Engineer: What surface does this 72-residue minibinder cover on its target, a CBS domain-containing protein from Pseudomonadota?

Target: MKVSDILRVKGNTLYTISPEDPLAVALDLMSEKDIGSLVVMEQGKLVGMLTFREVIQQVVKNKGSVGDTRVRAAMDSAPHTCAMDTELDEVRRLMLERHARYTPVMEKHMLMGVISFYDVAKAVVEAQDFENKLLKAYIRDWPEDSPDSRFV

Starting binder: GSEEAERDFERFVELFRRGDADEIIDLLEEVERRYGNRAQIFFFARGLYRLVDNIDEETIEELLEEMRREFQ

Folding the sequences together gives this model.
């Protein structure tokens, strides 16, 4: 299973923000879209990542205020990235080693999406649910001439 | 259930008042483990955003009611 498989299931919706945007705009976007991370883009290039970790650290530093803080001041300017063809186990290992909750996915300098630790867990659960649906279909279609058809 | 999540949200607000970023982050990670990603986003994106600059009891109660509607 590869990162591209996870993005196929998750969808291609991508939320970005400028490093020059106020941090308040970032919070507004995160709240509006129910998301915990934004990729920071400048002139078509990934320049950083903004997650709840960076926001919390900045807000606490400002004594409970976003103030006039810009995204650039709060963002992680050197996030680790992965590729579309990266194996799921490699992504999981990288995220655990780096304590990364979110990882931008790049293909030849293009931002393709973001993978979260939740996305990895969801992909595992949905694969198990698909297997369960196949099992349920076999049980439902169990031959009626079988004395054990009620075991479905 | 909903009661555990509400107690965790009240703890989140308390940690936010004390201003310990590491404890807040640890709680948000625990919230995800306990209740899933949607609850973590609620605490962080909706909860924090409305409490920044204006921590008051009315706002806290509004957030708790929203949590009840959305998660039970």
């Amino acid at each position: 299973m590869k990162v591209s498989d996870i993005l196929r299931v998750k969808g291609n919706t991508l939320y970005t923000i400028s490093p020059e945007d106020p941090l308040a705009v970032a919070l507004d976007l995160m709240s509006e879209k129910d998301i915990g991370s934004l990729v920071v883009m400048e002139q078509g290039k990934l320049v950083g990542m903004l997650t709840f970790r960076e926001v919390i650290q900045q807000v606490v530093k400002n004594k409970g205020s976003v103030g006039d803080t810009r995204v650039r001041a709060a963002m992680d300017s050197a996030p680790h990235t992965c590729a579309m063809d990266t194996e799921l186990d490699e992504v999981r290992r990288l995220m655990l080693e780096r304590h990364a909750r979110y990882t931008p996915v790049m293909e030849k300098h293009m931002l393709m999406g973001v993978i979260s630790f939740y996305d990895v867990a969801k992909a595992v659960v949905e694969a198990q649910d698909f297997e369960n649906k196949l099992l349920k279909a076999y049980i439902r279609d169990w031959p009626e001439d079988s004395p054990d058809s009620r075991f479905v | 259930g909903s009661e555990e999540a509400e107690r965790d949200f009240e703890r989140f607000v308390e940690l936010f008042r004390r201003g310990d970023a590491d404890e807040i982050i640890d709680l948000l990670e625990e919230v995800e483990r306990r209740y899933g990603n949607r609850a973590q986003i609620f605490f962080f994106a909706r909860g924090l955003y409305r409490l920044v600059d204006n921590i008051d009891e009315e706002t806290i109660e509004e957030l708790l009611e929203e949590m009840r509607r959305e998660f039970q």

Analyst: A largely helical patch, where the target's hydrophobic M30, F52, V55, I56 and V59 are bordered by charged D28, D34 and R101. All structures and binding changes here come from computed predictions, not measurements.

Engineer: The starting binder is our parent sequence until a variant beats it. Do F16N and D53L improve or worsen predicted binding?

Analyst: They are predicted to worsen it. F16, in binder helix 1, touches target V59 and G64, while D53, in helix 3, hydrogen-bonds to target G64 and S65. The variant has no reliable placement, so its new contacts are unknown.

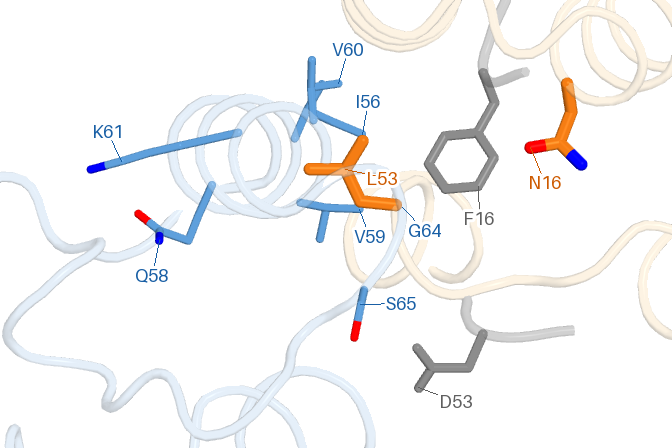
F16N and D53L overlaid on the parent pose near target V59, G64 and S65, with old side chains gray, new ones orange and target residues blue. These views use one predicted model apiece and draw its polar contacts as dashes; a bond that most other predictions lack is treated as absent in the text.

Engineer: Would I25H with E32R be expected to raise or lower binding?

Analyst: Lower it, most likely. In binder helix 2, I25 meets target R53 and I56, and E32 forms a salt bridge with target R101. The new pose is uncertain, but arginine could repel R101.

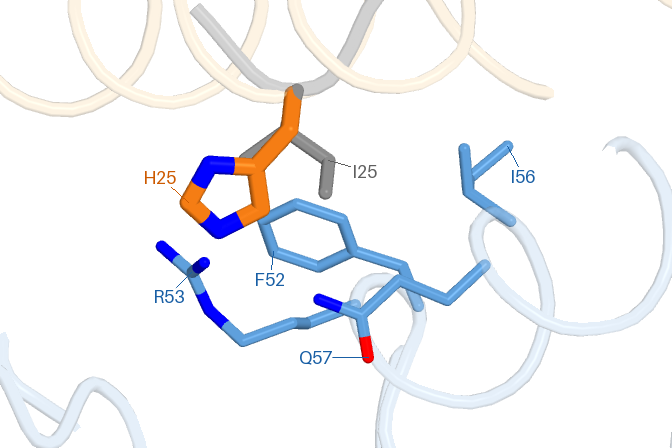
I25H overlaid on the parent pose near target R53 and I56.

Engineer: Does modelled binding rise after D20R and L48I?

Analyst: No, it is predicted to fall. The binder's loop residue D20 only grazes target V60, as L48 does target V55 and I56. Such slight contacts don't explain the loss.

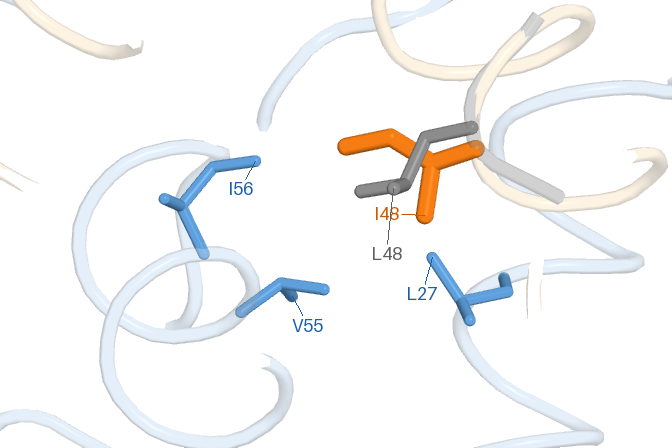
L48I overlaid on the parent pose near target V55 and I56.

Engineer: Do F16Y, F44P and Y49F help or hurt?

Analyst: They hurt predicted binding, leaving no dependable pose. Binder F44 sits among target M30, F52, V55 and I56, and Y49 against target L27 and D28. Proline removes an aromatic ring and may distort helix 3, though its effect isn't isolated.

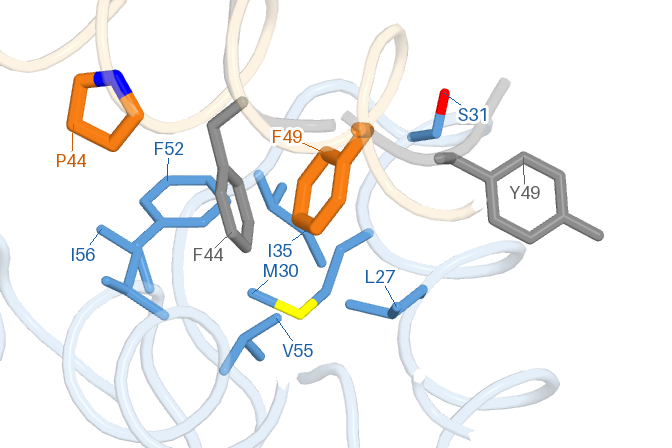
F44P and Y49F beside target L27, M30 and F52.

Engineer: Would I25K, E29M and F44Q be expected to raise or lower binding?

Analyst: Lower it, the prediction says. Binder E29 only brushes target R53 and R101, but I25 and F44 both cover target I56. The new arrangement is unresolved; polar replacements plausibly suit that greasy surface poorly.

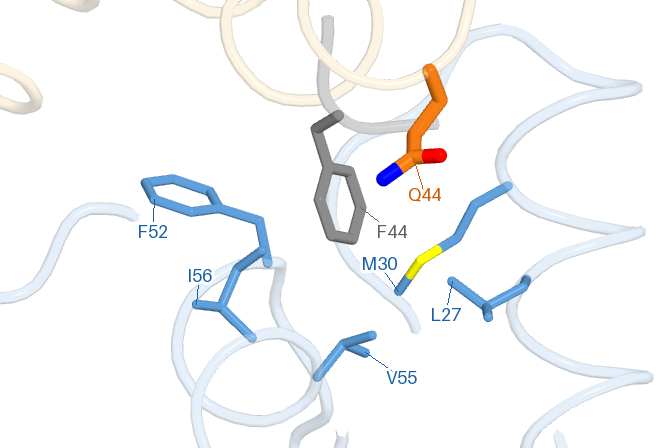
F44Q overlaid on the parent pose near target M30, F52 and I56.

Engineer: Is binding predicted to rise with Q40M and E70A?

Analyst: No, computed binding falls, and the pose is uncertain. Binder Q40 lies against target F52, and E70, in helix 4, near target D34. Removing that like-charge pairing sounds helpful, so the contacts leave this unexplained.

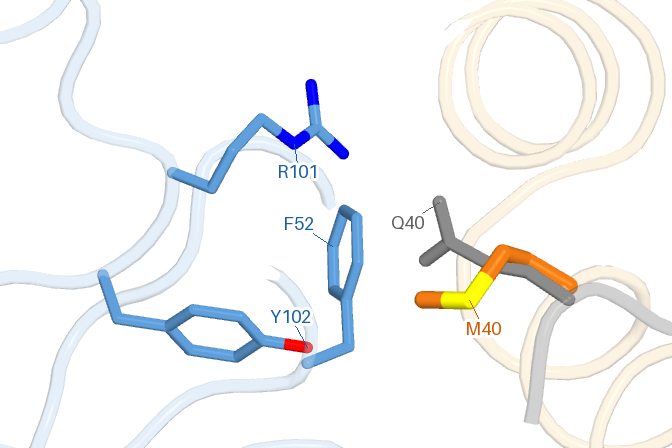
Q40M overlaid on the parent pose near target F52 and Y102.

Engineer: Do A21Y and Y49N improve or worsen computed binding?

Analyst: They worsen it in the prediction, with no clear placement. Binder A21 faces target V60, where tyrosine may be too bulky, while asparagine at 49 could cover less of target L27.

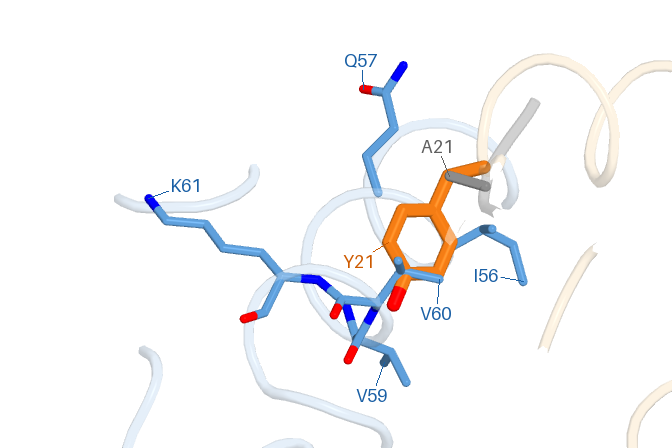
A21Y overlaid on the parent pose near target Q57 and V60.

Engineer: Which way would I25Q, A45I and Y49R move predicted binding?

Analyst: Down, most likely. Binder A45 fits against target M30 and S31, so isoleucine might crowd them, and glutamine at 25 might cover target I56 poorly. Without a trustworthy pose, both remain guesses.

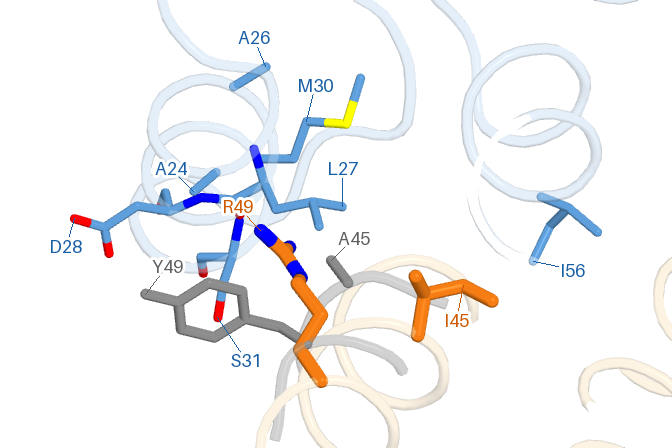
A45I and Y49R overlaid on the parent pose near target D28, M30 and S31.

Engineer: Is binding expected to rise after E29Y, Y49R and V52I?

Analyst: Yes, predicted binding rises sharply, and this becomes the parent sequence. Binder Y29 rests against target F52 and R101, where glutamate made little contact. R49 keeps target L27, adds S31 and forms a salt bridge with D28. Position 52 shifts from target S65 and V66 to V59. Added packing and charge pairing may both contribute, though Y49R also appears in the preceding, unsuccessful variant.

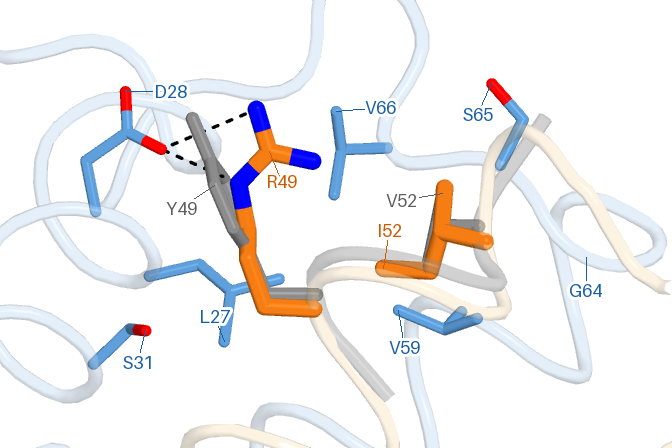
Y49R and V52I beside target L27, D28 and V59.

Engineer: Do A21W, A45L and R49V improve or worsen that parent?

Analyst: They greatly worsen modelled binding, with no settled pose. Valine cannot keep the salt bridge to target D28, and enlarging both alanines may crowd target Q57, V60 and M30.

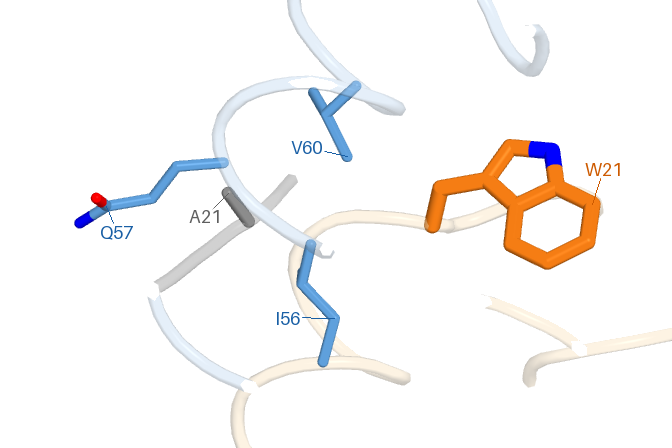
A21W overlaid on the parent pose near target Q57 and V60.

Engineer: Would I41L, F44W and R46L be expected to raise or lower binding?

Analyst: Lower it steeply, by prediction. Binder I41 touches target D34 and I35, and R46 pairs with D34. The new geometry is unclear, but R46L removes that charge and tryptophan may overfill F44's site.

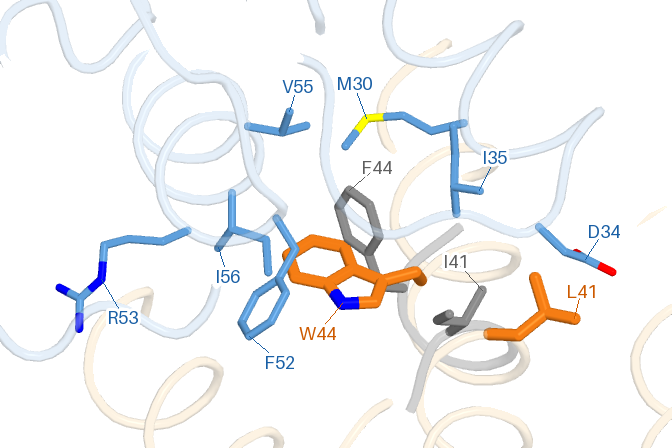
F44W and I41L overlaid on the parent pose near target I35 and F52.

Engineer: Does computed binding rise with I41L and L48F?

Analyst: Yes, it is predicted to rise, and both edits carry forward. Binder L41 keeps target D34 and I35. F48 presses against target I56 and V59, where leucine only skimmed the surface, so it may fill a gap. Elsewhere, binder A45 gains a backbone hydrogen bond to target S31, while F16 loses its contacts.

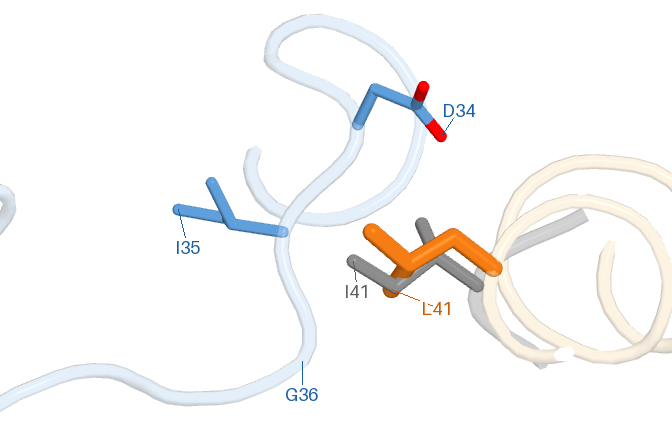
I41L beside target D34, I35 and G36.

Engineer: Do G19N, Q40S and F48Y help or hurt?

Analyst: They hurt computed binding. Binder N19, in a loop, gains a hydrogen bond to target V60's backbone, and Y48 retains target I56 and V59, but S40 loses target F52. That loss, or a hydroxyl beside hydrophobic residues, may outweigh the gain.

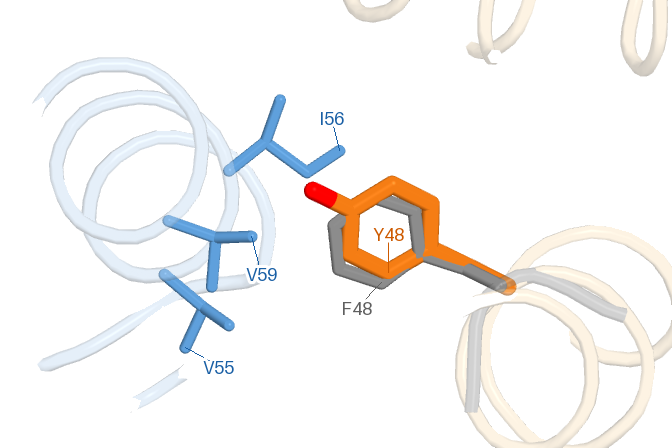
F48Y beside target V55, I56 and V59.

Engineer: Would A45N with F48L be expected to raise or lower binding?

Analyst: Neither; predicted binding is about unchanged, so the parent sequence stays. Binder N45 adds hydrogen bonds to target D34 and the backbone of M30 and I35, while L48 gives up most of the ring's packing. The effects may cancel.

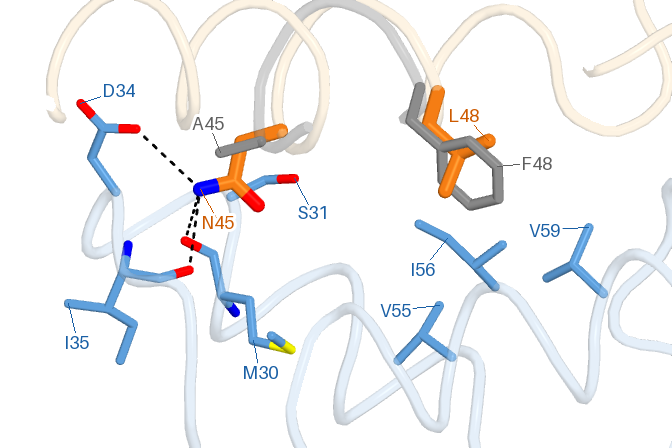
A45N and F48L beside target M30, D34, I35 and I56.

Engineer: Does modelled binding rise after L41R, F48L and R49E?

Analyst: No, a large fall is predicted. Binder R41 adds a hydrogen bond to target D34's backbone, but L48 again loses packing, and E49 puts a negative charge beside target D28. Repulsion replacing a salt bridge probably contributes.

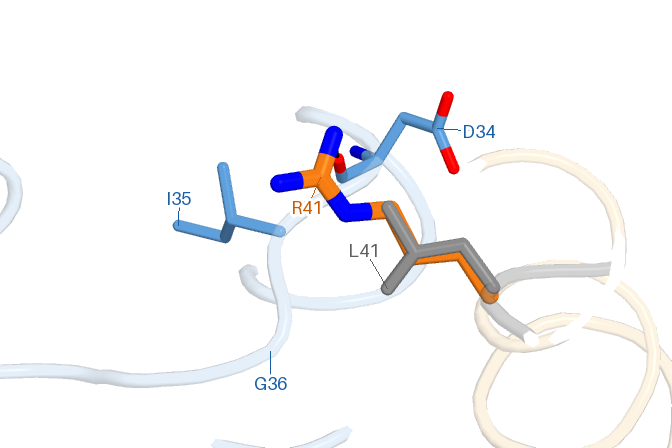
L41R beside target D34 and I35.

Engineer: Are Q40M and A45N expected to improve or worsen binding?

Analyst: They improve predicted binding, and both join the parent sequence. Binder M40 keeps glutamine's contact with target F52 using a more hydrophobic side chain. N45 again bonds to target M30, D34 and I35, now with binder F48 retained. That fits the cancellation idea, although neither edit is tested alone.

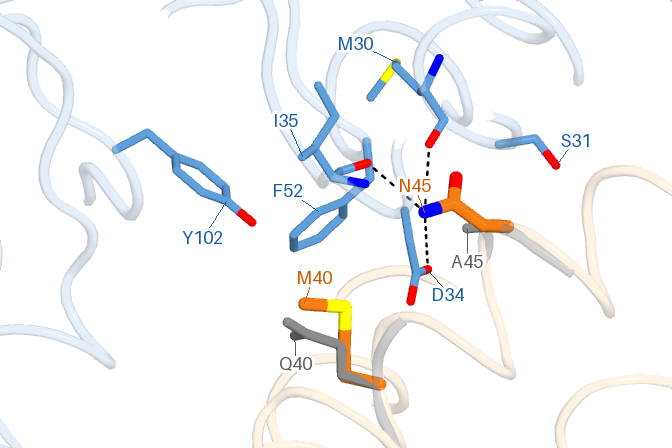
A45N and Q40M beside target M30, D34 and F52.

Engineer: Would E32Y and F44A be expected to raise or lower binding?

Analyst: Lower it greatly, most likely, and no reliable pose emerges. Tyrosine cannot keep binder E32's salt bridge to target R101, and alanine is presumably too small to span the five target residues under F44.

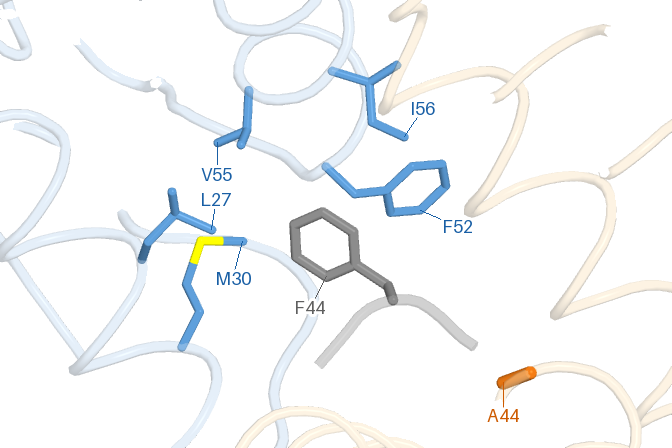
F44A overlaid on the parent pose near target M30, F52 and I56.

Engineer: Is binding predicted to rise with Y29E, N45L and F48L?

Analyst: No, modelled binding drops sharply. Binder E29 gains a salt bridge to target R101, but L45 loses asparagine's hydrogen bonds and L48 loses target V59. The new charge pair apparently cannot compensate.

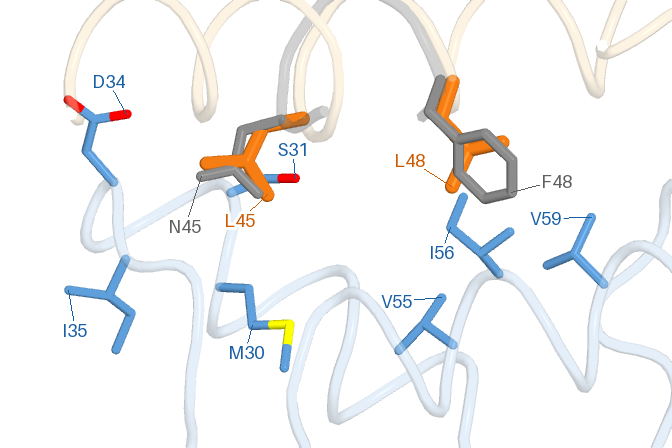
N45L and F48L beside target M30, D34 and I56.

Engineer: Do G19E, N45Y and I52N improve or worsen computed binding?

Analyst: They worsen it greatly in the prediction, leaving the placement uncertain. Binder G19 hardly reaches target V60, so likelier causes are tyrosine disrupting N45's hydrogen bonds and asparagine replacing I52 against hydrophobic target V59.

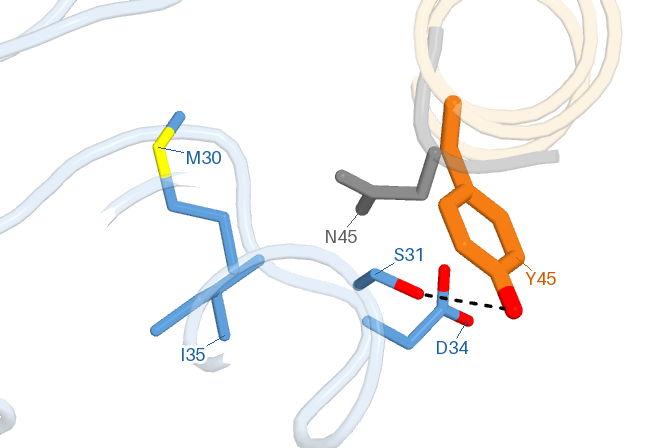
N45Y beside target M30, S31, D34 and I35.

Engineer: Which design comes out best overall?

Analyst: The one carrying E29Y, Q40M, I41L, A45N, L48F, Y49R and V52I. It has a confidently modelled interface and is predicted to bind far better than the start.

Final binder: GSEEAERDFERFVELFRRGDADEIIDLLYEVERRYGNRAMLFFFNRGFRRLIDNIDEETIEELLEEMRREFQ

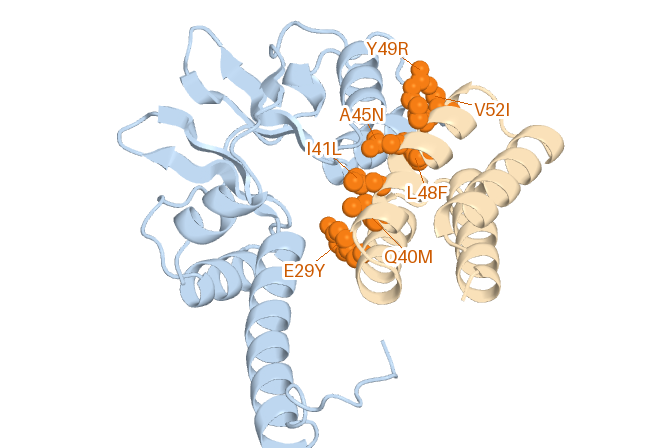
The final complex, with the target pale blue, the binder pale orange and changed side chains as orange spheres.

Engineer: So what does this target want from a binder?

Analyst: The predictions favor hydrophobic coverage from binder helices 2 and 3. F44 sits centrally, F48 and I52 cover target V59, and L28, Y29 and M40 surround target F52. Small A21 and aliphatic I24 and I25 meet target I56, while L41 meets target I35. Around that, they favor matched polar groups: asparagine at 45 for the target's backbone and D34, arginine at 49 for target D28, and glutamate at 32 for target R101.

They disfavor replacing F44, bulky residues at 21 or 45, polar ones at 25 or 52, shrinking F48, and like charges facing target D28 or R101. Because every variant combines edits, these preferences for single positions remain inferences.